Student: Here is the starting design, an antibody Fv numbered sequentially along each chain: VH: EVQLVESGGGLVQPGGSLRLSCAASGYTFGYFFRHWVRQAPGKGLEWVARVLMVLGVPSYNQKFKGRFTLSVDNSKNTAYLQMNSLRAEDTAVYYCARNPMGWWGQGTLVTVSS VL: DIQMTQSPSSLSASVGDRVTITCRSSQSLLDDNGIYWLHWYQQKPGKAPKLLIYTANILKSGVPSRFSGSGSGTDFTLTISSLQPEDFATYFCSQDLEEPPTFGQGTKVEIK

Its target is the ribonuclease P protein component from a Candidatus Dormibacteraeota bacterium: MNSRYRLRKSAEFESVRAERRGVGDPLLRLQVRPNLLGRPRFGITVSKRVGGAVSRNLVRRRLRAAAAQNLSELGSFDLVMIPTQAAATSSYQELAASLCRSLQRAGVRLG

Predicted starting complex, target first:
């Protein structure tokens, strides 16, 4: 009745999840690995070099919004988005375009 | 562009077996799931199973209790659903879909009847 | 399993009407990122389902803007702002937060 499965794995899936691929550009680094959820899952890691708390929260909110717009095109991957210092002074449109390019280069988009 | 084509449906007697195929084109199989979803005549949609294509790792709706088995042939970008011990209630159109489930084939009809 | 219940089961409407369909899940569909894993599909007789709305409120590319989705928690709504002749179909909600993915029973939209 209740969820029996949140994220459990066998030895096979541990080996798949250990395989990471990274791509990047001046605004963003993206790390990806497959998952077994049947849907994308993402995390955002914003380092202190991006700026103070206000800047980091702005970049985090922007990346979350940009990621949400791409979810219908993504396969079953865990994604970690790591903005660079330059992301703090970019426009939303530039950051969203950077994410879209990075998703394509990482091979996680469907079609 | 991206296309999914099901085949292998047909008429089969109760207790019989049938293997459905889902061939895909227009993309590389990779780390994407392929799903089977069925729809009995006049009824709603029911998820059957999925498989992670690159690894051939399946998961199943427990309702089918081991009667259905998924496998893959990645040289043909094709997933197979082996259905055994078929029953009248298994009569349905079987759709193949790719995650996210925004890409669907036309479906293949399975009729289980004496 | 997460149960999905739609309301109404069917409705009759005229071209130009505003149509609202609701979907209720037996538990929250929210993930750790604030995303609701609730989707809406359109299905016409003899055809496969077509994805309209992804994750509660994101319109799939190529879907007319008269379609919109809203809701949160366990309660979600599909709205067609001005019904067109091609919109007479059956509509399904679904969730894929947890396995097994599950579907609502459908809402048939018929011409009055």
């Amino acid at each position: 009745m209740n969820s029996r499965y949140r994220l459990r794995k066998s030895a096979e899936f541990e080996s798949v999840r250990a395989e990471r691929r990274g791509v990047g550009d001046p605004l963003l680094r993206l790390q990806v690995r497959p998952n077994l959820l049947g849907r994308p899952r993402f995390g955002i890691t914003v380092s202190k070099r991006v700026g103070g708390a206000v800047s980091r929260n702005l970049v985090r909110r922007r990346l979350r919004a940009a990621a949400a717009q791409n979810l219908s095109e993504l396969g079953s991957f865990d994604l970690v988005m790591i903005p660079t210092q330059a992301a703090a002074t970019s426009s939303y449109q530039e950051l969203a375009a950077s994410l879209c390019r990075s998703l394509q280069r990482a091979g996680v988009r469907l079609g | 562009e991206v296309q999914l084509v099901e085949s292998g449906g047909g008429l089969v007697q109760p207790g019989g077996s049938l293997r459905l195929s889902c061939a895909a084109s227009g993309y590389t199989f990779g780390y994407f799931f392929r799903h089977w979803v069925r729809q009995a005549p006049g009824k709603g949609l029911e998820w059957v199973a999925r498989v992670l294509m690159v690894l051939g790792v399946p998961s199943y709706n427990q309702k089918f209790k081991g009667r259905f088995t998924l496998s893959v042939d990645n040289s043909k970008n094709t997933a197979y659903l082996q259905m055994n011990s078929l029953r009248a209630e298994d009569t349905a159109v079987y759709y193949c879909a790719r995650n996210p489930m925004g890409w669907w084939g036309q479906g293949t009809l399975v009729t289980v009847s004496s | 399993d997460i149960q999905m219940t739609q309301s109404p089961s069917s409705l009759s409407a005229s071209v130009g009407d505003r149509v609202t369909i609701t979907c209720r899940s037996s538990q929250s569909l929210l993930d750790d990122n604030g995303i609701y894993w609730l989707h809406w599909y359109q299905q016409k007789p003899g055809k496969a389902p077509k994805l309209l709305i992804y994750t509660a409120n994101i319109l799939k590319s190529g879907v007319p803007s008269r379609f919109s989705g809203s809701g949160s928690g366990t309660d979600f709504t599909l709205t067609i702002s001005s019904l067109q002749p091609e919109d007479f179909a059956t509509y399904f909600c679904s969730q894929d937060l947890e396995e097994p993915p599950t579907f609502g029973q459908g809402t048939k939209v018929e011409i009055k």

How does it sit?

Tutor: VH Y31, F32 and F33 cover a patch including target P34, L36, F77 and L110, while VH R50 hydrogen-bonds to the target backbone. VL gathers around target R39, F42 and L71. All structures and binding outcomes here are computed, not measured.

Student: VH F32, in CDR-H1, packs against target G75, F77, V108 and L110. Is F32Y predicted to raise, lower or preserve binding?

Tutor: Preserve it, so F32 stays. Tyrosine keeps those contacts except V108, and VH Y31 gains a backbone hydrogen bond to target S76. Either ring seems to serve.

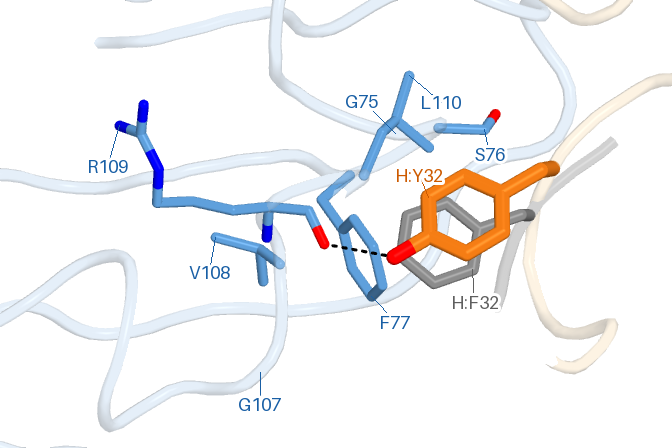
VH F32Y near target G75, F77, V108 and L110, with the old side chain gray, the new orange and the target blue. Each close-up shows one of several predicted models, with close polar atoms joined by dashes; the discussion ignores those that don't recur across predictions.

Student: VL L30, in CDR-L1, has no steady target contact. Should I expect L30A to boost binding?

Tutor: Yes, a boost is likely, and this becomes the working design. Alanine makes no steady contact either. The backbone bond between VH Y31 and target S76 appears again, but it accompanied neutral F32Y too, so contacts don't explain the gain.

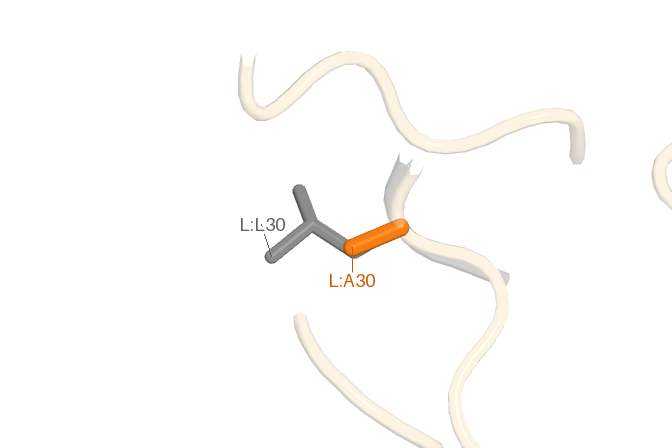
VL L30A, with no target residue close enough to draw.

Student: VL Y54, in CDR-L2, lies against target L71 and S72. What is your best estimate for Y54Q?

Tutor: Binding weakens greatly, by this estimate. Glutamine hydrogen-bonds to S72 but loses L71, and the pose shifts, with VH N99 now packing against target G38. A polar bond apparently cannot replace the ring's cover over leucine.

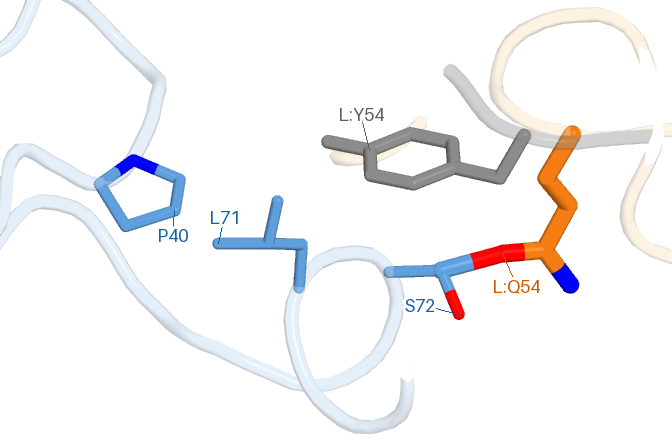
VL Y54Q near target P40, L71 and S72.

Student: VH Y31, in CDR-H1, hydrogen-bonds to target E19 and packs against P34 and F77, besides its S76 bond. Does Y31N represent an improvement?

Tutor: No, a large predicted regression, with no reliable docking. Asparagine is probably too short and polar to span that patch.

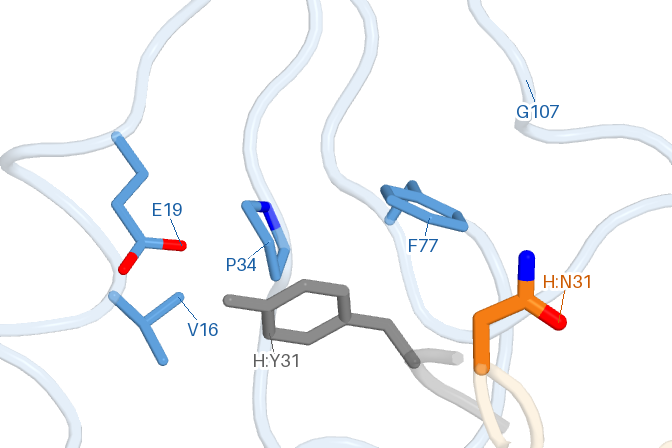
VH Y31N overlaid on the earlier pose, near target E19, P34 and F77.

Student: VL D96, in CDR-L3, hydrogen-bonds through its backbone to target R39. Does D96I weaken or strengthen the modelled grip?

Tutor: It weakens it sharply, leaving the placement uncertain. Isoleucine could offer the same backbone atoms, so aspartate may matter by shaping the loop or supplying negative charge near the arginine.

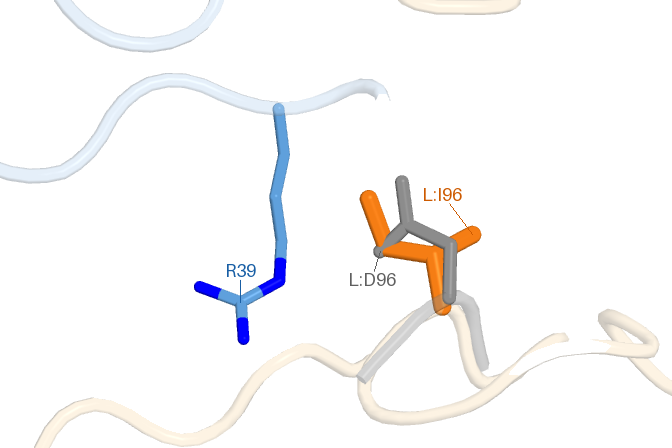
VL D96I overlaid on the earlier pose, near target R39.

Student: VL W37, a framework residue, packs against target R39, P40 and L71. Does W37V lose or gain affinity relative to the working design?

Tutor: It loses a great deal of predicted affinity, and no convincing complex emerges. Valine is hydrophobic but presumably too small to bridge those residues.

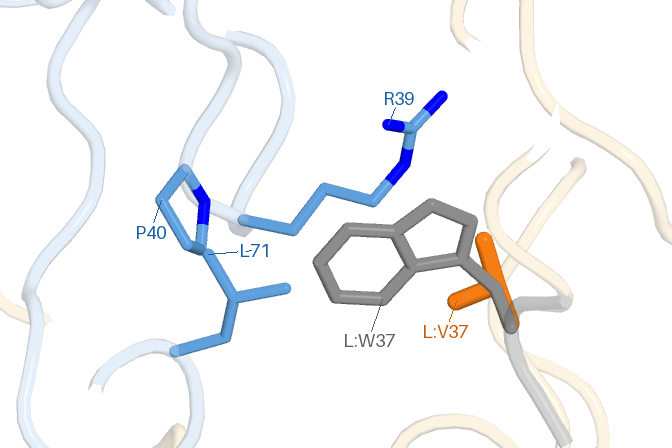
VL W37V overlaid on the earlier pose, near target R39, P40 and L71.

Student: Back to VH Y31, beside target E19, P34 and F77. Would Y31T raise, lower or preserve binding?

Tutor: Lower it steeply, in the prediction, with no dependable pose. Threonine keeps a hydroxyl yet fares as poorly as asparagine, suggesting that the ring's reach and surface matter.

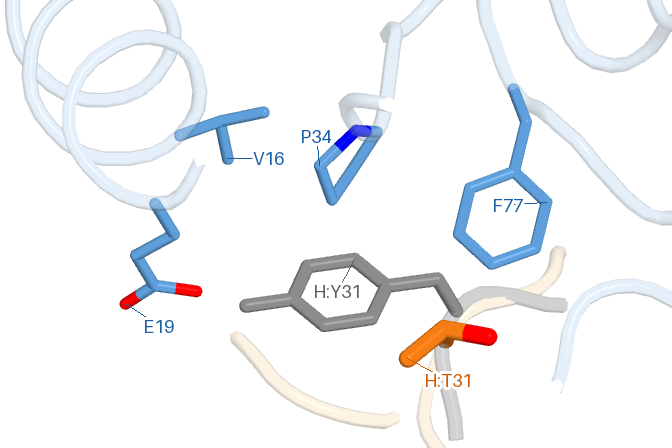
VH Y31T overlaid on the earlier pose, near target E19, P34 and F77.

Student: VL K60, in the framework, forms a salt bridge with target E73. Should I expect a boost from K60S?

Tutor: No, expect a large decline, and an unsettled binding mode. Serine has neither the charge nor the length for that bridge, which likely helps anchor VL.

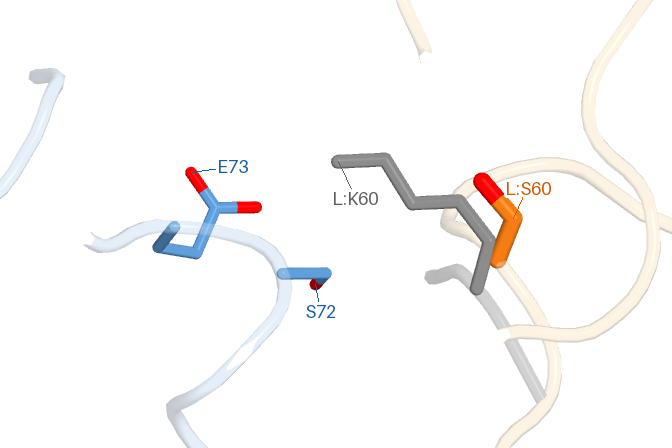
VL K60S near target S72 and E73.

Student: VH S59, in CDR-H2, only grazes target K9. How do you estimate S59D affects binding?

Tutor: It weakens markedly, by this estimate, and the Fv finds no clear placement. Aspartate might seem a natural partner for lysine, and the contacts don't explain the loss.

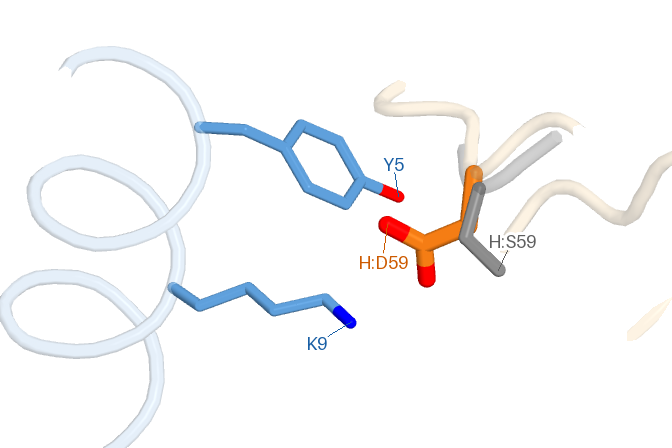
VH S59D overlaid on the earlier pose, near target Y5 and K9.

Student: VH R50, in CDR-H2, hydrogen-bonds to the backbone of target L37. Is R50D an improvement?

Tutor: No, a severe computed regression, without a trustworthy pose. Arginine can donate hydrogen bonds to backbone carbonyls from a distance, whereas short, negative aspartate cannot.

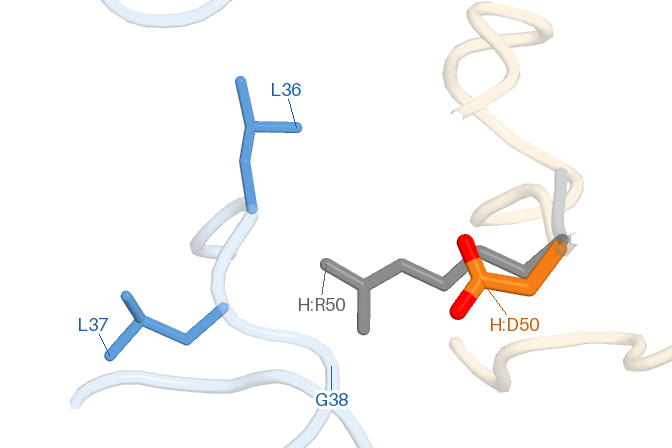
VH R50D overlaid on the earlier pose, near target L36, L37 and G38.

Student: VH P100, in CDR-H3, rests on target S72. Does P100Y weaken or strengthen the grip?

Tutor: It weakens the modelled grip considerably. Tyrosine still packs there and adds a hydrogen bond to the S72 backbone, but the pose moves. Compact, rigid proline probably fits where a large ring forces rearrangement.

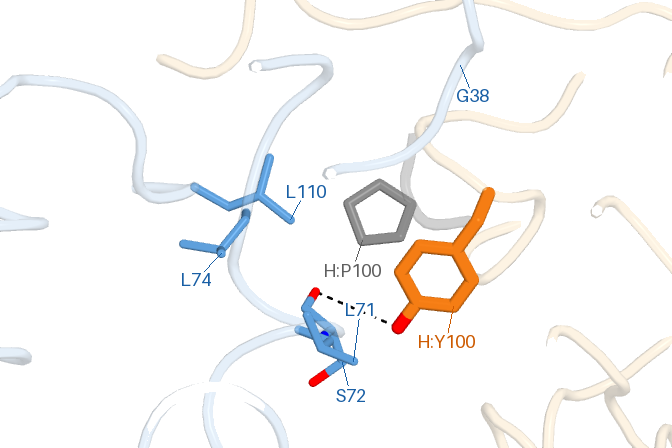
VH P100Y near target L71, S72, L74 and L110.

Student: VH V57, in CDR-H2, brushes target K9 and E12. Does V57I lose or gain affinity?

Tutor: It gains predicted affinity and joins VL L30A in the working design. Isoleucine packs against target F13. Its extra carbon plausibly reaches that hydrophobic ring while preserving valine's branched shape.

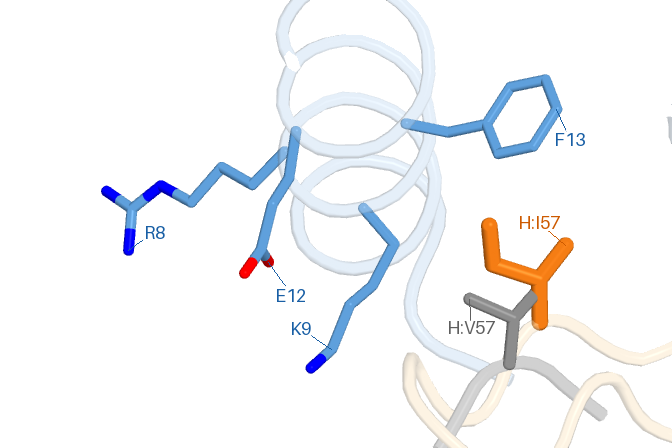
VH V57I near target K9, E12 and F13.

Student: VL L97, in CDR-L3, makes a backbone hydrogen bond to target R39. Does L97T raise, lower or preserve computed binding?

Tutor: It lowers it substantially. Threonine hardly meets R39, and VH P100 loses its contact with target L110. The leucine side chain may hold the loop where its backbone can bond.

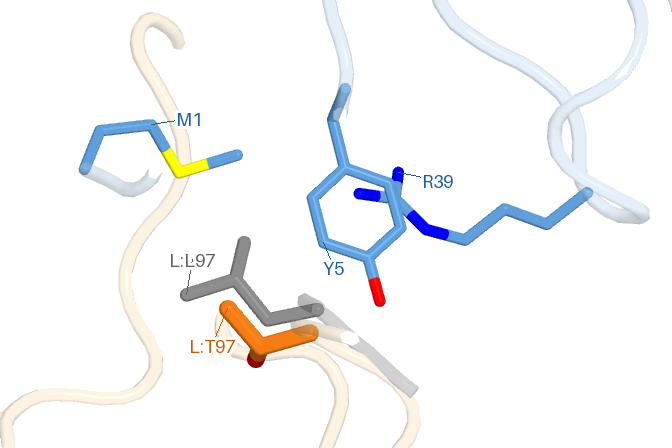
VL L97T near target M1, Y5 and R39.

Student: Returning to VL W37, against target R39, P40 and L71, should I expect W37Y to boost binding?

Tutor: No, expect a steep decline, with no credible docking. Since valine also does poorly, neither hydrophobicity nor a single aromatic ring seems enough. Tryptophan's broad double ring probably matters.

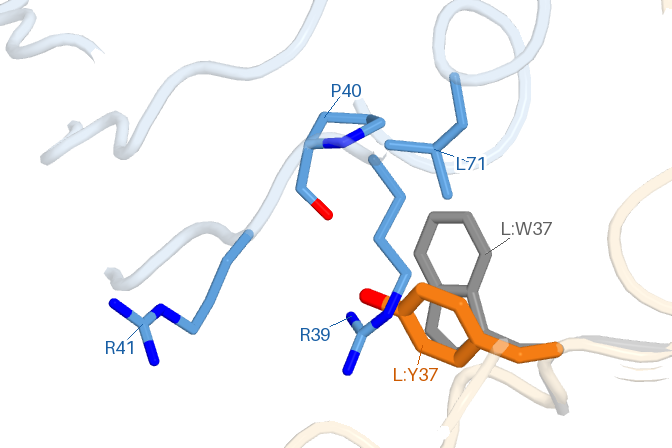
VL W37Y overlaid on the earlier pose, near target R39, P40 and L71.

Student: VH P58, in CDR-H2, touches target M1. What is your estimate for P58S?

Tutor: Binding is about preserved, by this estimate, so proline stays. Serine has no steady contact, while VH N99 gains a hydrogen bond to the backbone of target G38. The M1 contact looks dispensable, or else compensated.

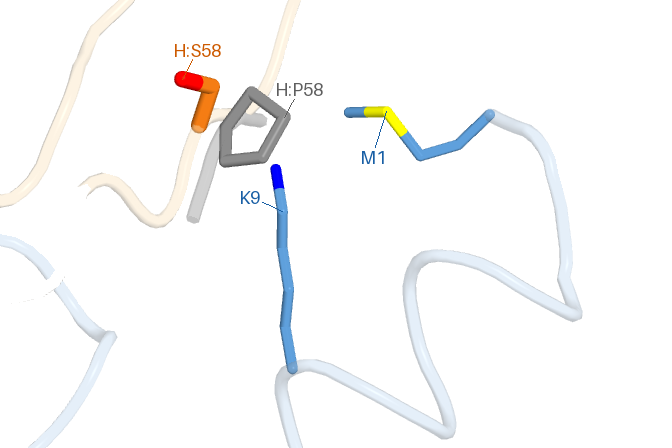
VH P58S near target M1 and K9.

Student: VL Y54 still covers target L71 and S72. Does Y54K represent an improvement?

Tutor: No, a major predicted regression, with the pose left in doubt. As with glutamine, a flexible chain with a polar tip seems a poor substitute for a flat ring.

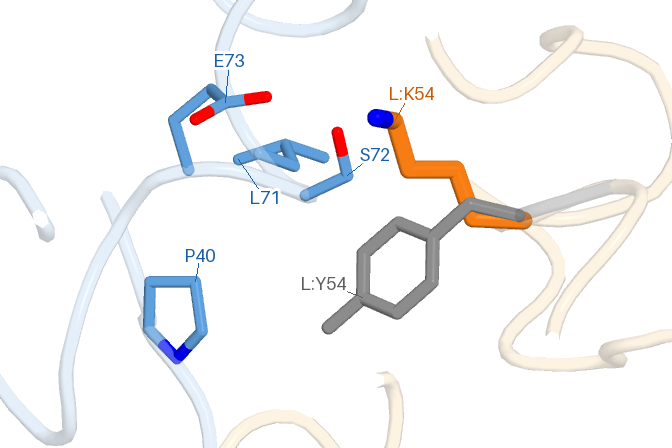
VL Y54K overlaid on the earlier pose, near target L71, S72 and E73.

Student: VH R50 now hydrogen-bonds to the backbone of both target L36 and L37. Does R50Y weaken or strengthen the grip?

Tutor: It weakens the predicted grip drastically, and no firm arrangement emerges. Tyrosine has bulk and one hydroxyl donor but, like aspartate, lacks the positive charge and multiple donors that probably suit this loop.

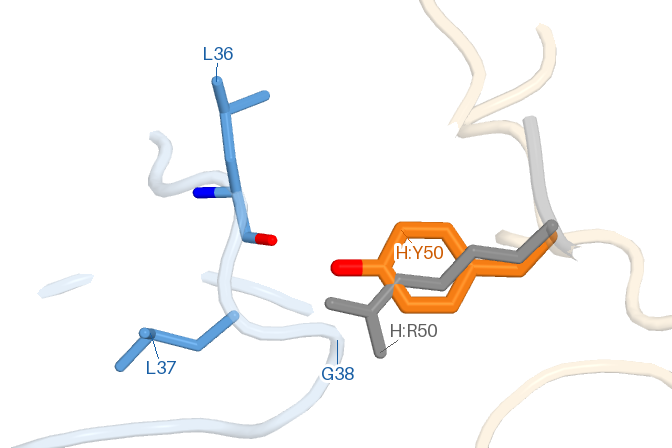
VH R50Y overlaid on the earlier pose, near target L36, L37 and G38.

Student: VH L55, in CDR-H2, packs against target E12 and F13, and its backbone hydrogen-bonds to K9. Does L55N lose or gain affinity?

Tutor: It loses heavily in predicted affinity, with no assured placement. Asparagine is similar in size but polar, so it likely covers F13 poorly.

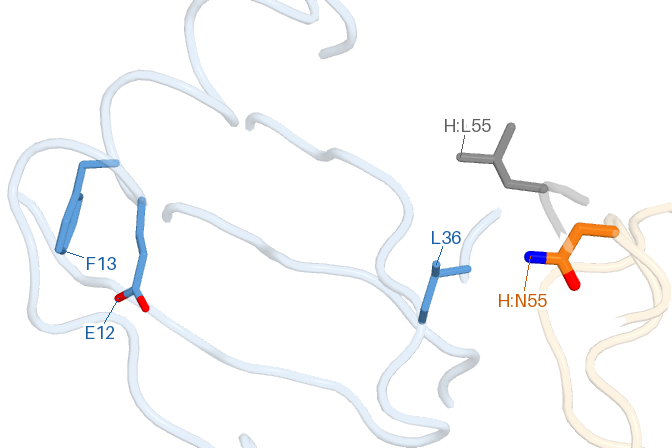
VH L55N near target E12, F13 and L36.

Student: Which design comes out best overall?

Tutor: The one carrying VL L30A + VH V57I. Its predicted binding is far better than the start's, though its interface is modelled with only moderate confidence.

Its sequence is: VH: EVQLVESGGGLVQPGGSLRLSCAASGYTFGYFFRHWVRQAPGKGLEWVARVLMVLGIPSYNQKFKGRFTLSVDNSKNTAYLQMNSLRAEDTAVYYCARNPMGWWGQGTLVTVSS VL: DIQMTQSPSSLSASVGDRVTITCRSSQSLADDNGIYWLHWYQQKPGKAPKLLIYTANILKSGVPSRFSGSGSGTDFTLTISSLQPEDFATYFCSQDLEEPPTFGQGTKVEIK

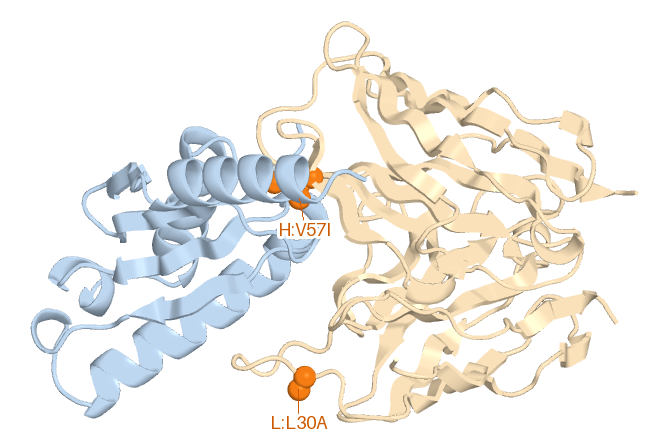
The whole final complex, target pale blue and binder pale orange, with side chains that differ from the start as orange spheres.

Student: What does this target want from a binder?

Tutor: The predictions favor broad rings over its hydrophobic patches: tyrosine at VH 31 against target P34 and F77, phenylalanine or tyrosine at VH 32, and VL W37 and Y54 around target L71. Target F13 suits aliphatic side chains, namely VH L55 and I57.

They also favor VH R50 for the target's L36 and L37 backbone, VL K60 for target E73, and VL D96 and L97 for backbone bonds to target R39. Alanine is preferred to leucine at VL 30, for unclear reasons.

They argue against smaller or more polar replacements at the main packing positions, tyrosine for VH P100, and aspartate at VH 59. A new hydrogen bond, as with VL Y54Q or VH P100Y, does not appear to repay a disturbed fit.